The surface that the binder covers on Beta-Ig-H3/fasciclin, a protein from Actinomycetes, is assembled from helices, strands and the loops between them. It mixes nonpolar side chains and glycines with polar and charged residues. The target sequence used here may be a single domain of the protein.

Target sequence: MRRYAEQVPTGAGSVEGMALDPVAVAASNNPILTTLTAAVSGKLNPKVDLVDTLNGGEFTVFAPVDEAFAKIDPATIETLKTDDALLSKILTYHVVPGQITPDMIAGTHATVQGGSVTVSGSGDALKVDDANVICGGVKTKNATVYLIDSVLMPK

The binder is a 73-residue minibinder, and the positions discussed lie on its helix 1 and helix 2.

Starting sequence: DSHLSREERIRAARQALFLYKLFRMLAKQQRDLIRRKGPGSPGAEEDEQQLQLFKRMARKARRRYRRLQRLLQ

Folding the sequences together gives this model.
């Protein structure tokens, strides 16, 4: 929470500013979600563009920050630039249909990819699978966002 | 579904229809992927399982959409 607020204290990418925009637009305005934004918008892999999908329905999105992507082996990142099936699988694993508030997020949730994620803990100590939630329950126009410190990998 | 207000049912029906279209699109993309990779490619069984999963999710969304529409009649 503190690090995110310190990096983006005001403007369209702030916690308050994100509430005004659909989720993919809100992510694109967020300075610590640059890799995620590229990945969902066709900038990382032109065959994978989920912008209309993510903005078009109601979702809960687990959004890895740029530091989360930095933990991934660079060879894997290079693979995602060409392996559209793998990239889509990973990205859709971060998306759950419906908006789920922090008081309801604990438990197991089916993702758009089809596999499930498990949210454990409470309050400031939420985890999604093995990823820590840095800032949760961030509202956008159509989605509830949970910023996470590791990329979720489908099992 | 029957416990929802009329406005909530309309919103849920829009969401169900959207999810139906989404999973239909994902199934099409997965089918095209399988065709591009060709038979016997690495991960072919997993790719087919993924296709069938998207098809099941589309059918589930369609069933919910039809149920909500009946409640709105």
């Amino acid at each position: 929470m503190r690090r995110y607020a310190e990096q983006v204290p005001t403007g369209a990418g702030s916690v308050e500013g994100m509430a005004l925009d659909p989720v993919a637009v809100a992510a694109s305005n967020n300075p610590i979600l640059t890799t995620l934004t590229a990945a969902v918008s066709g900038k990382l892999n032109p065959k994978v563009d989920l912008v209309d999908t993510l903005n078009g329905g109601e979702f809960t999105v687990f959004a890895p920050v740029d530091e989360a992507f930095a933990k991934i082996d660079p060879a894997t990142i290079e693979t995602l630039k060409t392996d559209d099936a793998l990239l889509s699988k990973i990205l859709t694993y971060h998306v759950v249909p419906g908006q789920i508030t922090p008081d309801m997020i604990a438990g197991t949730h089916a993702t758009v990819q089809g596999g499930s994620v498990t949210v454990s803990g409470s309050g400031d100590a939420l985890k999604v699978d093995d990823a820590n939630v840095i800032c949760g329950g961030v509202k956008t126009k159509n989605a509830t966002v949970y910023l996470i410190d590791s990329v979720l990998m489908p099992k | 579904d029957s416990h929802l207000s009329r406005e909530e049912r309309i919103r849920a029906a829009r969401q169900a229809l959207f999810l139906y279209k989404l999973f239909r699109m994902l199934a099409k993309q997965q089918r095209d992927l399988i065709r591009r990779k060709g038979p016997g490619s690495p991960g072919a069984e997993e790719d087919e399982q993924q296709l069938q999963l998207f098809k099941r999710m589309a059918r589930k969304a369609r069933r919910r959409y039809r149920r909500l529409q009946r409640l709105l009649q």

Every structure and every effect on binding described here is computed, and none has been measured. The mutants form a ranked series in which each carries one mutation and is compared with the reference, the best design up to that point. The first reference is the starting design, which the calculation cannot place on the target with confidence.

Q15D, on helix 1 of the binder, is disfavored by the calculation. It replaces a neutral amide with a shorter, negatively charged side chain. Neither the starting design nor the mutant has a dependable pose, so the result cannot be traced to a contact, and Q15 stays.

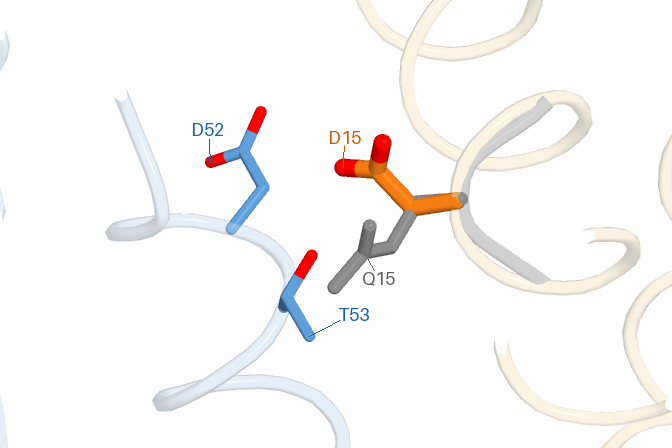
Q15D near target D52 and T53, with the old binder laid onto the new pose; in the close-ups the old side chain is gray, the new one orange and target residues blue. The close-ups each come from a single predicted structure, whose polar contacts are dashed; some don't hold up in repeat predictions, and the text doesn't count them.

R11P, a turn earlier on the same helix, underperforms in silico. The placement of the binder is uncertain with either residue. Proline lacks the backbone NH that a helix uses for hydrogen bonding, so a disturbed helix is a plausible cause, as is the loss of the arginine itself.

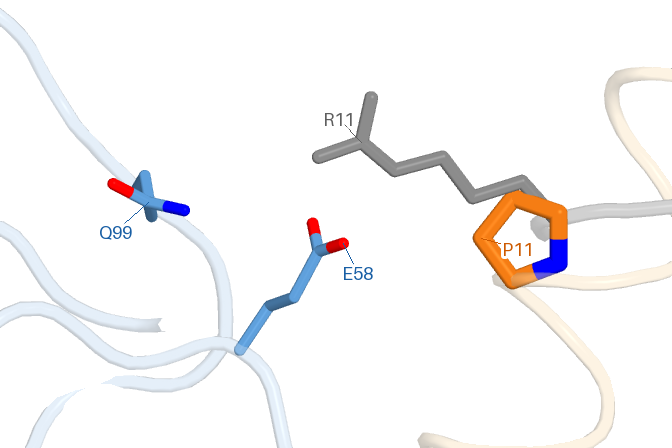
R11P on the binder, shown with target E58 and Q99.

The calculation also disfavors Q29D, farther along helix 1. Aspartate adds a negative charge and generally suits the middle of a helix less well than glutamine. Either property could matter, but there are no trustworthy contacts before or after to decide between them.

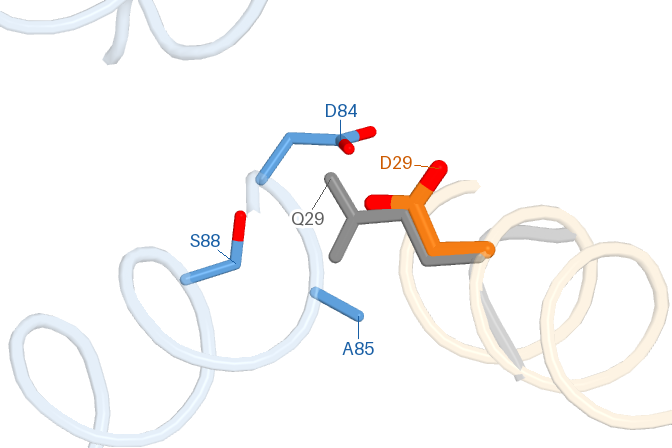
Q29D with target D84, A85 and S88, the old binder superimposed on the new pose.

R11V underperforms the starting design in silico. It puts a small, branched, nonpolar residue on helix 1, and the pose remains unresolved. Since both valine and proline fall behind at this position, the simplest inference is that arginine offers something they lack, perhaps its charge, its reach or its preference for a helix.

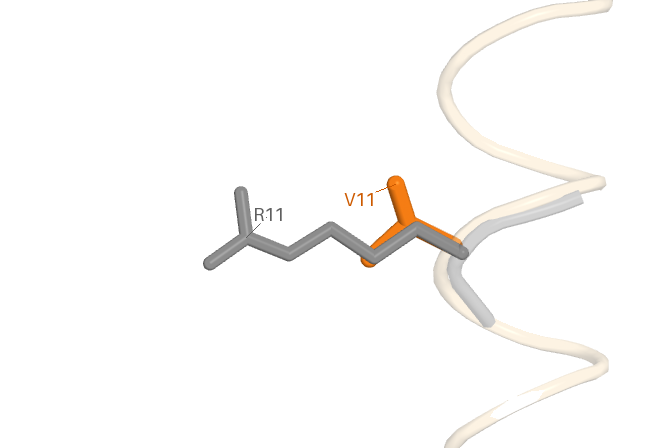
R11V, with the old binder laid onto the new pose and no target residue near enough to draw.

On helix 2, Q50W is disfavored by the calculation. A flexible amide gives way to a bulky indole, and the binder still finds no well-defined position on the target. Contacts therefore cannot explain the result, and the starting design remains the reference.

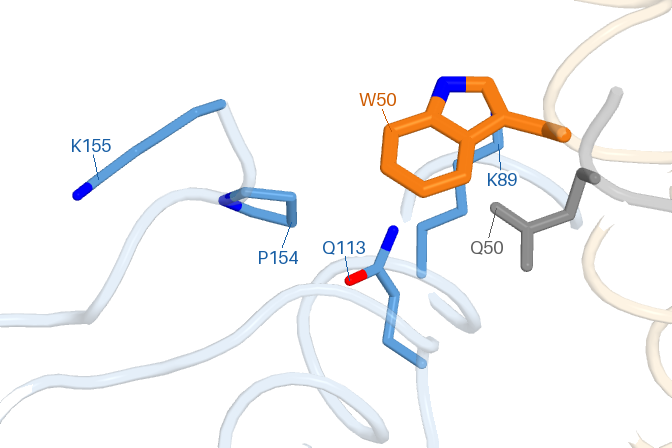
Q50W on the binder, shown with target K89, Q113, P154 and K155.

L53F, also on helix 2, outperforms the reference in silico by a wide margin. The leucine version could not be placed reliably, whereas the mutant has a defined pose in which F53 rests against target Q113 and G114. Glycine leaves its backbone exposed, and a flat ring probably covers that surface and the neighboring glutamine better than a branched leucine can. This mutant becomes the reference.

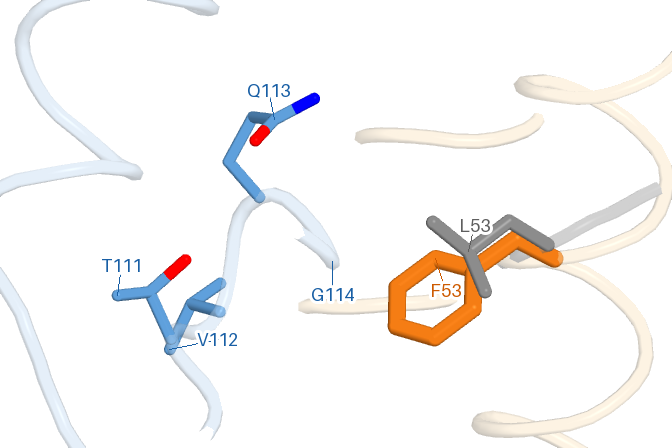
L53F beside target T111, V112, Q113 and G114.

F53R, at the same position, is strongly disfavored by the calculation. The ring that lay on target Q113 and G114 is removed, and the pose becomes uncertain again. Taken with the leucine result, this suggests that the patch prefers a broad, uncharged aromatic face to either an aliphatic or a long cationic side chain. F53 is kept.

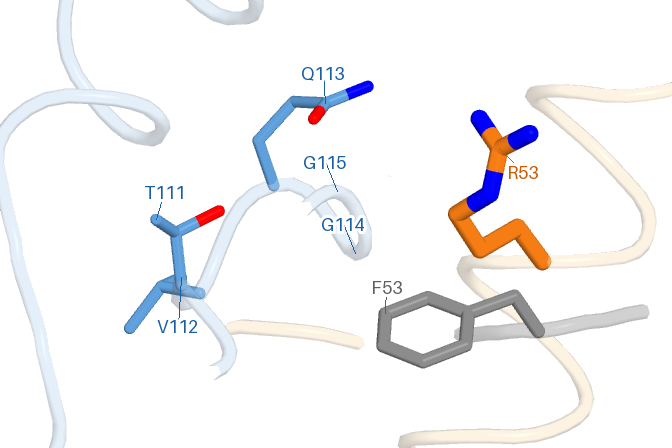
F53R with the target stretch from T111 to G115.

A61N, farther along helix 2, is strongly favored by the calculation. Neither alanine nor asparagine keeps a consistent contact with the target, although on helix 1 the binder's F18 gains packing against target T53. The mutation may act indirectly, by altering how the helices sit together, but local contacts do not explain a gain this large. The reference now carries L53F and A61N.

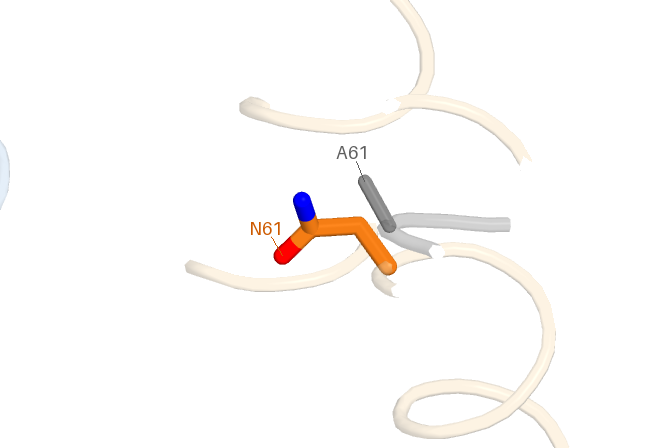
A61N on the binder, with no target residue close enough to be shown.

Q50I underperforms this reference badly in silico. In the reference, Q50 on helix 2 hydrogen bonds to both the backbone and the side chain of target Q113. Isoleucine has no polar group to do the same, and the mutant cannot be placed with confidence. The amide appears to help fix helix 2 against the same target residue that supports the binder's F53.

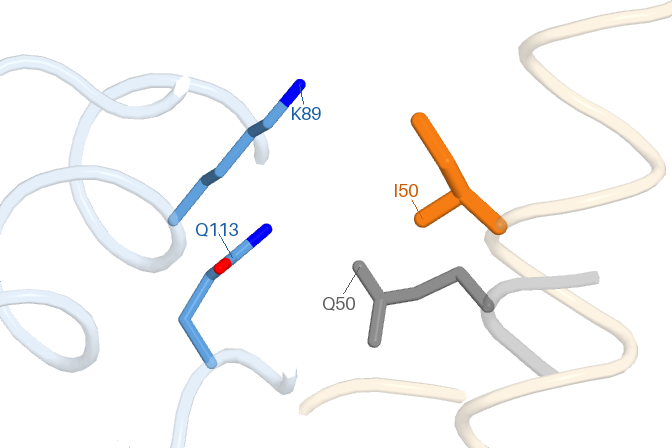
Q50I shown with target K89 and Q113.

The calculation heavily disfavors Q15R. The binder's Q15 lies against target E58, a strand residue, and hydrogen bonds to its backbone, while the arginine mutant has no reliable pose. A positive charge beside a glutamate might look attractive, but a bond to backbone depends on precise length and direction. As aspartate also fell behind in the starting design, the position seems to suit a neutral amide better than either charge.

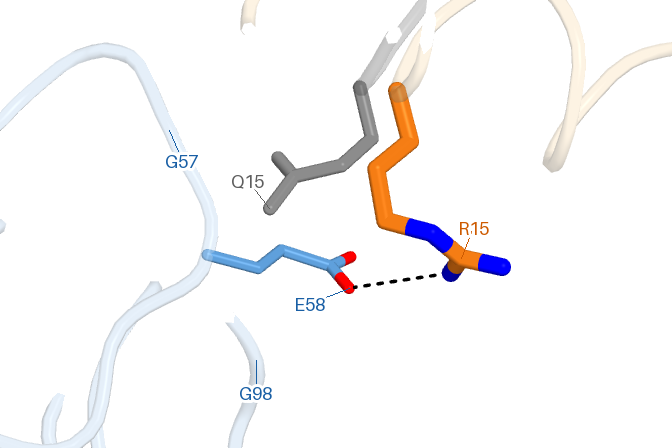
Q15R near target G57, E58 and G98.

F23I, on helix 1, underperforms by a large margin in silico. F23 packs against V112 in a target loop, and with isoleucine the binder's position is no longer well defined. Both side chains are hydrophobic, so the likely difference is shape: isoleucine branches close to the backbone and may not reach as far as the ring. The reference keeps F23.

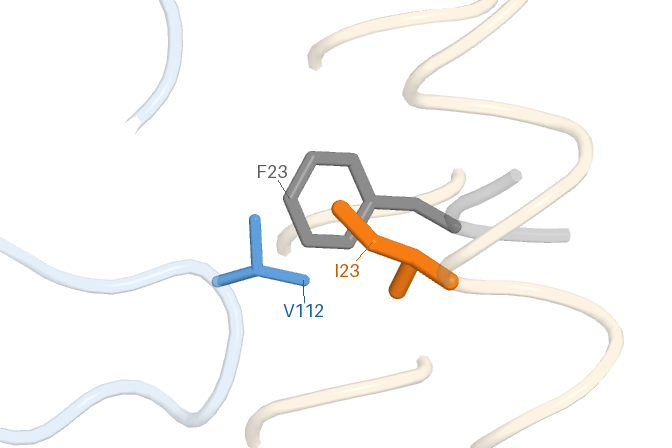
F23I on the binder, next to target V112.

F18D is sharply disfavored by the calculation. From helix 1, F18 covers a patch formed by target T53, G56, G57 and F59, and the aspartate mutant loses any dependable placement. A carboxylate here would probably have to shed water against a largely nonpolar surface, with no positive partner among those residues to repay the cost.

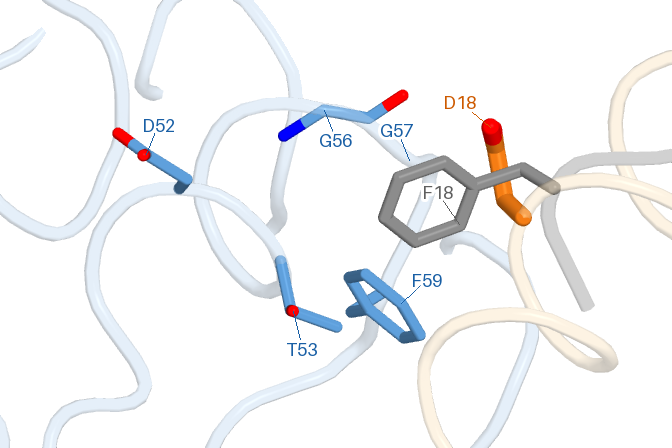
F18D among target D52, T53, G56, G57 and F59.

In silico, Q50H greatly underperforms the reference. The glutamine that hydrogen bonds to target Q113 is replaced, and the pose turns uncertain. Histidine can donate and accept hydrogen bonds too, but it holds its nitrogens in a rigid ring. With tryptophan and isoleucine also behind, the inference is that this helix 2 position needs the particular geometry of glutamine as well as its polarity.

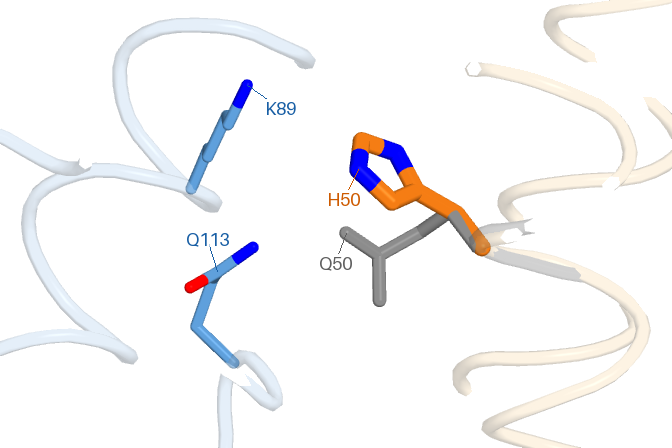
Q50H with target K89 and Q113, the mutant laid onto the earlier design's pose.

F54L, on helix 2, is strongly disfavored by the calculation. F54 only grazes target V112 and Q113, and leucine makes no lasting contact at all. In addition, the binder's Q50 loses its hydrogen bond to the side chain of target Q113. The ring may therefore matter less for its own contact than for holding its neighbors in position.

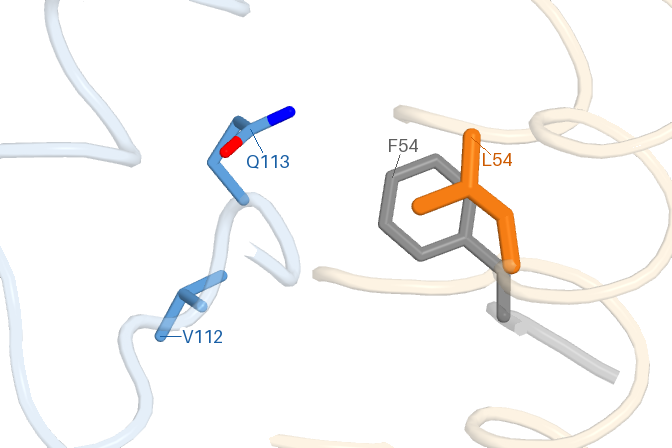
F54L shown with target V112 and Q113.

F54D underperforms in silico as well, though by less than the leucine mutant. Aspartate likewise gives up the light contact with target V112 and Q113, but no loss appears at the binder's Q50, which may account for the milder result. Hydrophobicity alone evidently does not order the residues at this position. Phenylalanine is the best of those tried and stays in the reference.

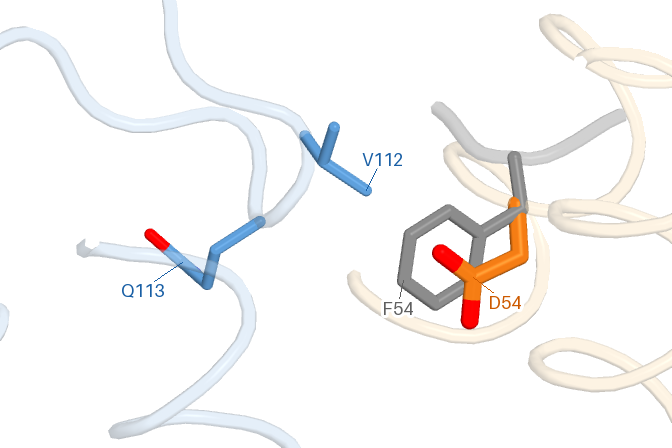
F54D on the binder, near target V112 and Q113.

The calculation disfavors L19P by a wide margin. L19 sits against F59 and P97, both in target strands, and the proline mutant cannot be positioned reliably. Proline removes much of that nonpolar reach and is also likely to distort the middle of helix 1. This mutant cannot separate the two effects.

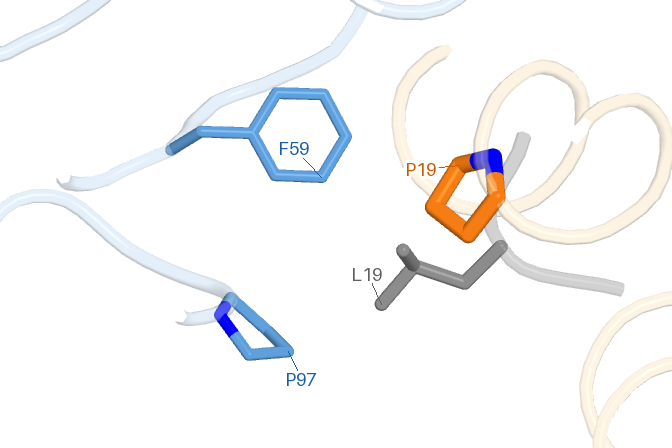
L19P shown with target F59 and P97.

L22H, a turn farther along helix 1, underperforms severely in silico. Leucine nestles against target T53 and F59, beside the patch covered by the binder's F18, whereas histidine leaves the pose in doubt. A polar, planar imidazole is presumably a poor match for a site that an aliphatic side chain fills. L22 is retained.

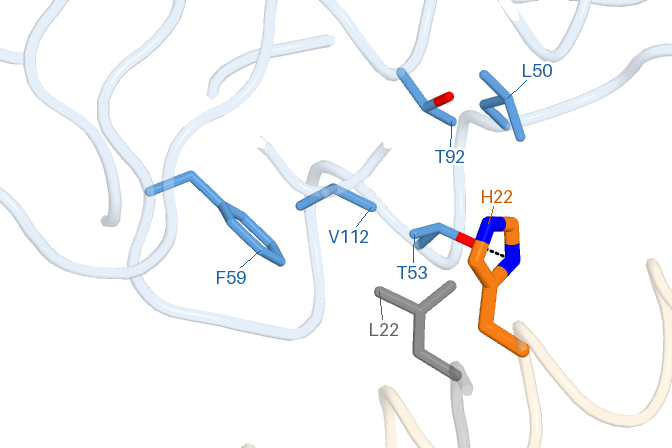
L22H surrounded by target L50, T53, F59, T92 and V112.

F18V outperforms the reference in silico. Valine touches the same target residues as phenylalanine did: T53, G56, G57 and F59. The differences lie elsewhere on helix 1, where Q15 gains packing on target G57, Q29 gains packing on target D84 and a hydrogen bond to target S88, and R11 loses its packing against target E58. A smaller side chain that is still nonpolar, unlike aspartate, may let the helix settle more evenly along the surface. The mutation is carried forward.

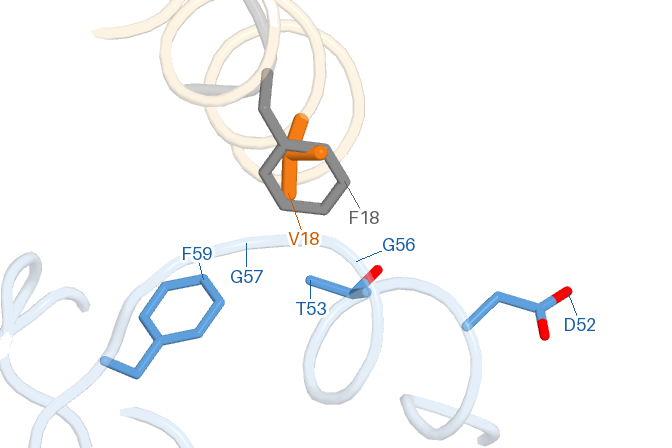
F18V among target D52, T53, G56, G57 and F59.

The best design of the series combines F18V, L53F and A61N. It far outperforms the starting design in silico, and its interface is predicted with confidence.

Final sequence: DSHLSREERIRAARQALVLYKLFRMLAKQQRDLIRRKGPGSPGAEEDEQQLQFFKRMARKNRRRYRRLQRLLQ

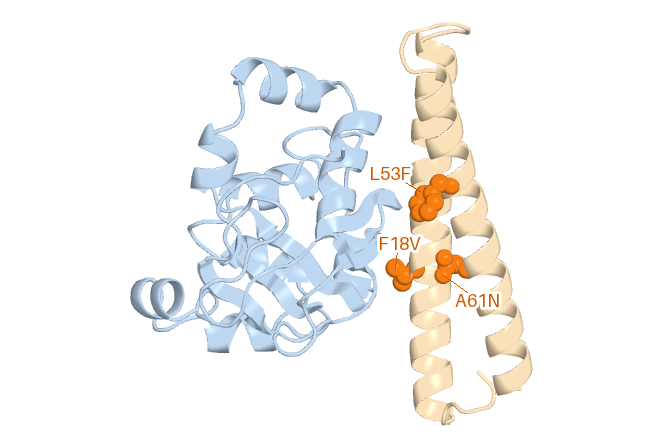
The whole final complex, with the target pale blue, the binder pale orange and the side chains that differ from the start (V18, F53 and N61) as orange spheres.

Against this target, the predictions favor a binder with a nonpolar center on helix 1. In the final model, binder V18 covers target T53, G56, G57 and F59, while L19 meets target F59, L22 spans target T53 and V112, and F23 reaches target V112. Size matters position by position: a compact hydrophobic residue is preferred at 18, leucine at 19 and 22, and an aromatic ring at 23.

Polar contacts flank that center. On one side, the predictions favor glutamine at binder position 15, which bonds to the backbone of target E58, and arginine at 11, which forms a salt bridge with the same glutamate. On the other, binder Q29 meets target D84 and S88. Positions 11 and 29 were varied only while the pose was uncertain, so the evidence for them is weaker. The model also places binder L26 on target T92, L33 on target A85 and R36 in a salt bridge with target D84, though no mutant tests these.

On helix 2, the predictions favor a cluster around target Q113, with glutamine at 50 for hydrogen bonding, phenylalanine at 53 to cover target Q113 and G114, and another phenylalanine at 54 alongside. Asparagine is preferred to alanine at 61, for reasons the contacts leave open. The changes to avoid are proline in helix 1, charged or polar residues on the nonpolar patches, replacements for the glutamines that bond to target backbone, and aliphatic substitutes for the binder's rings at 23, 53 and 54.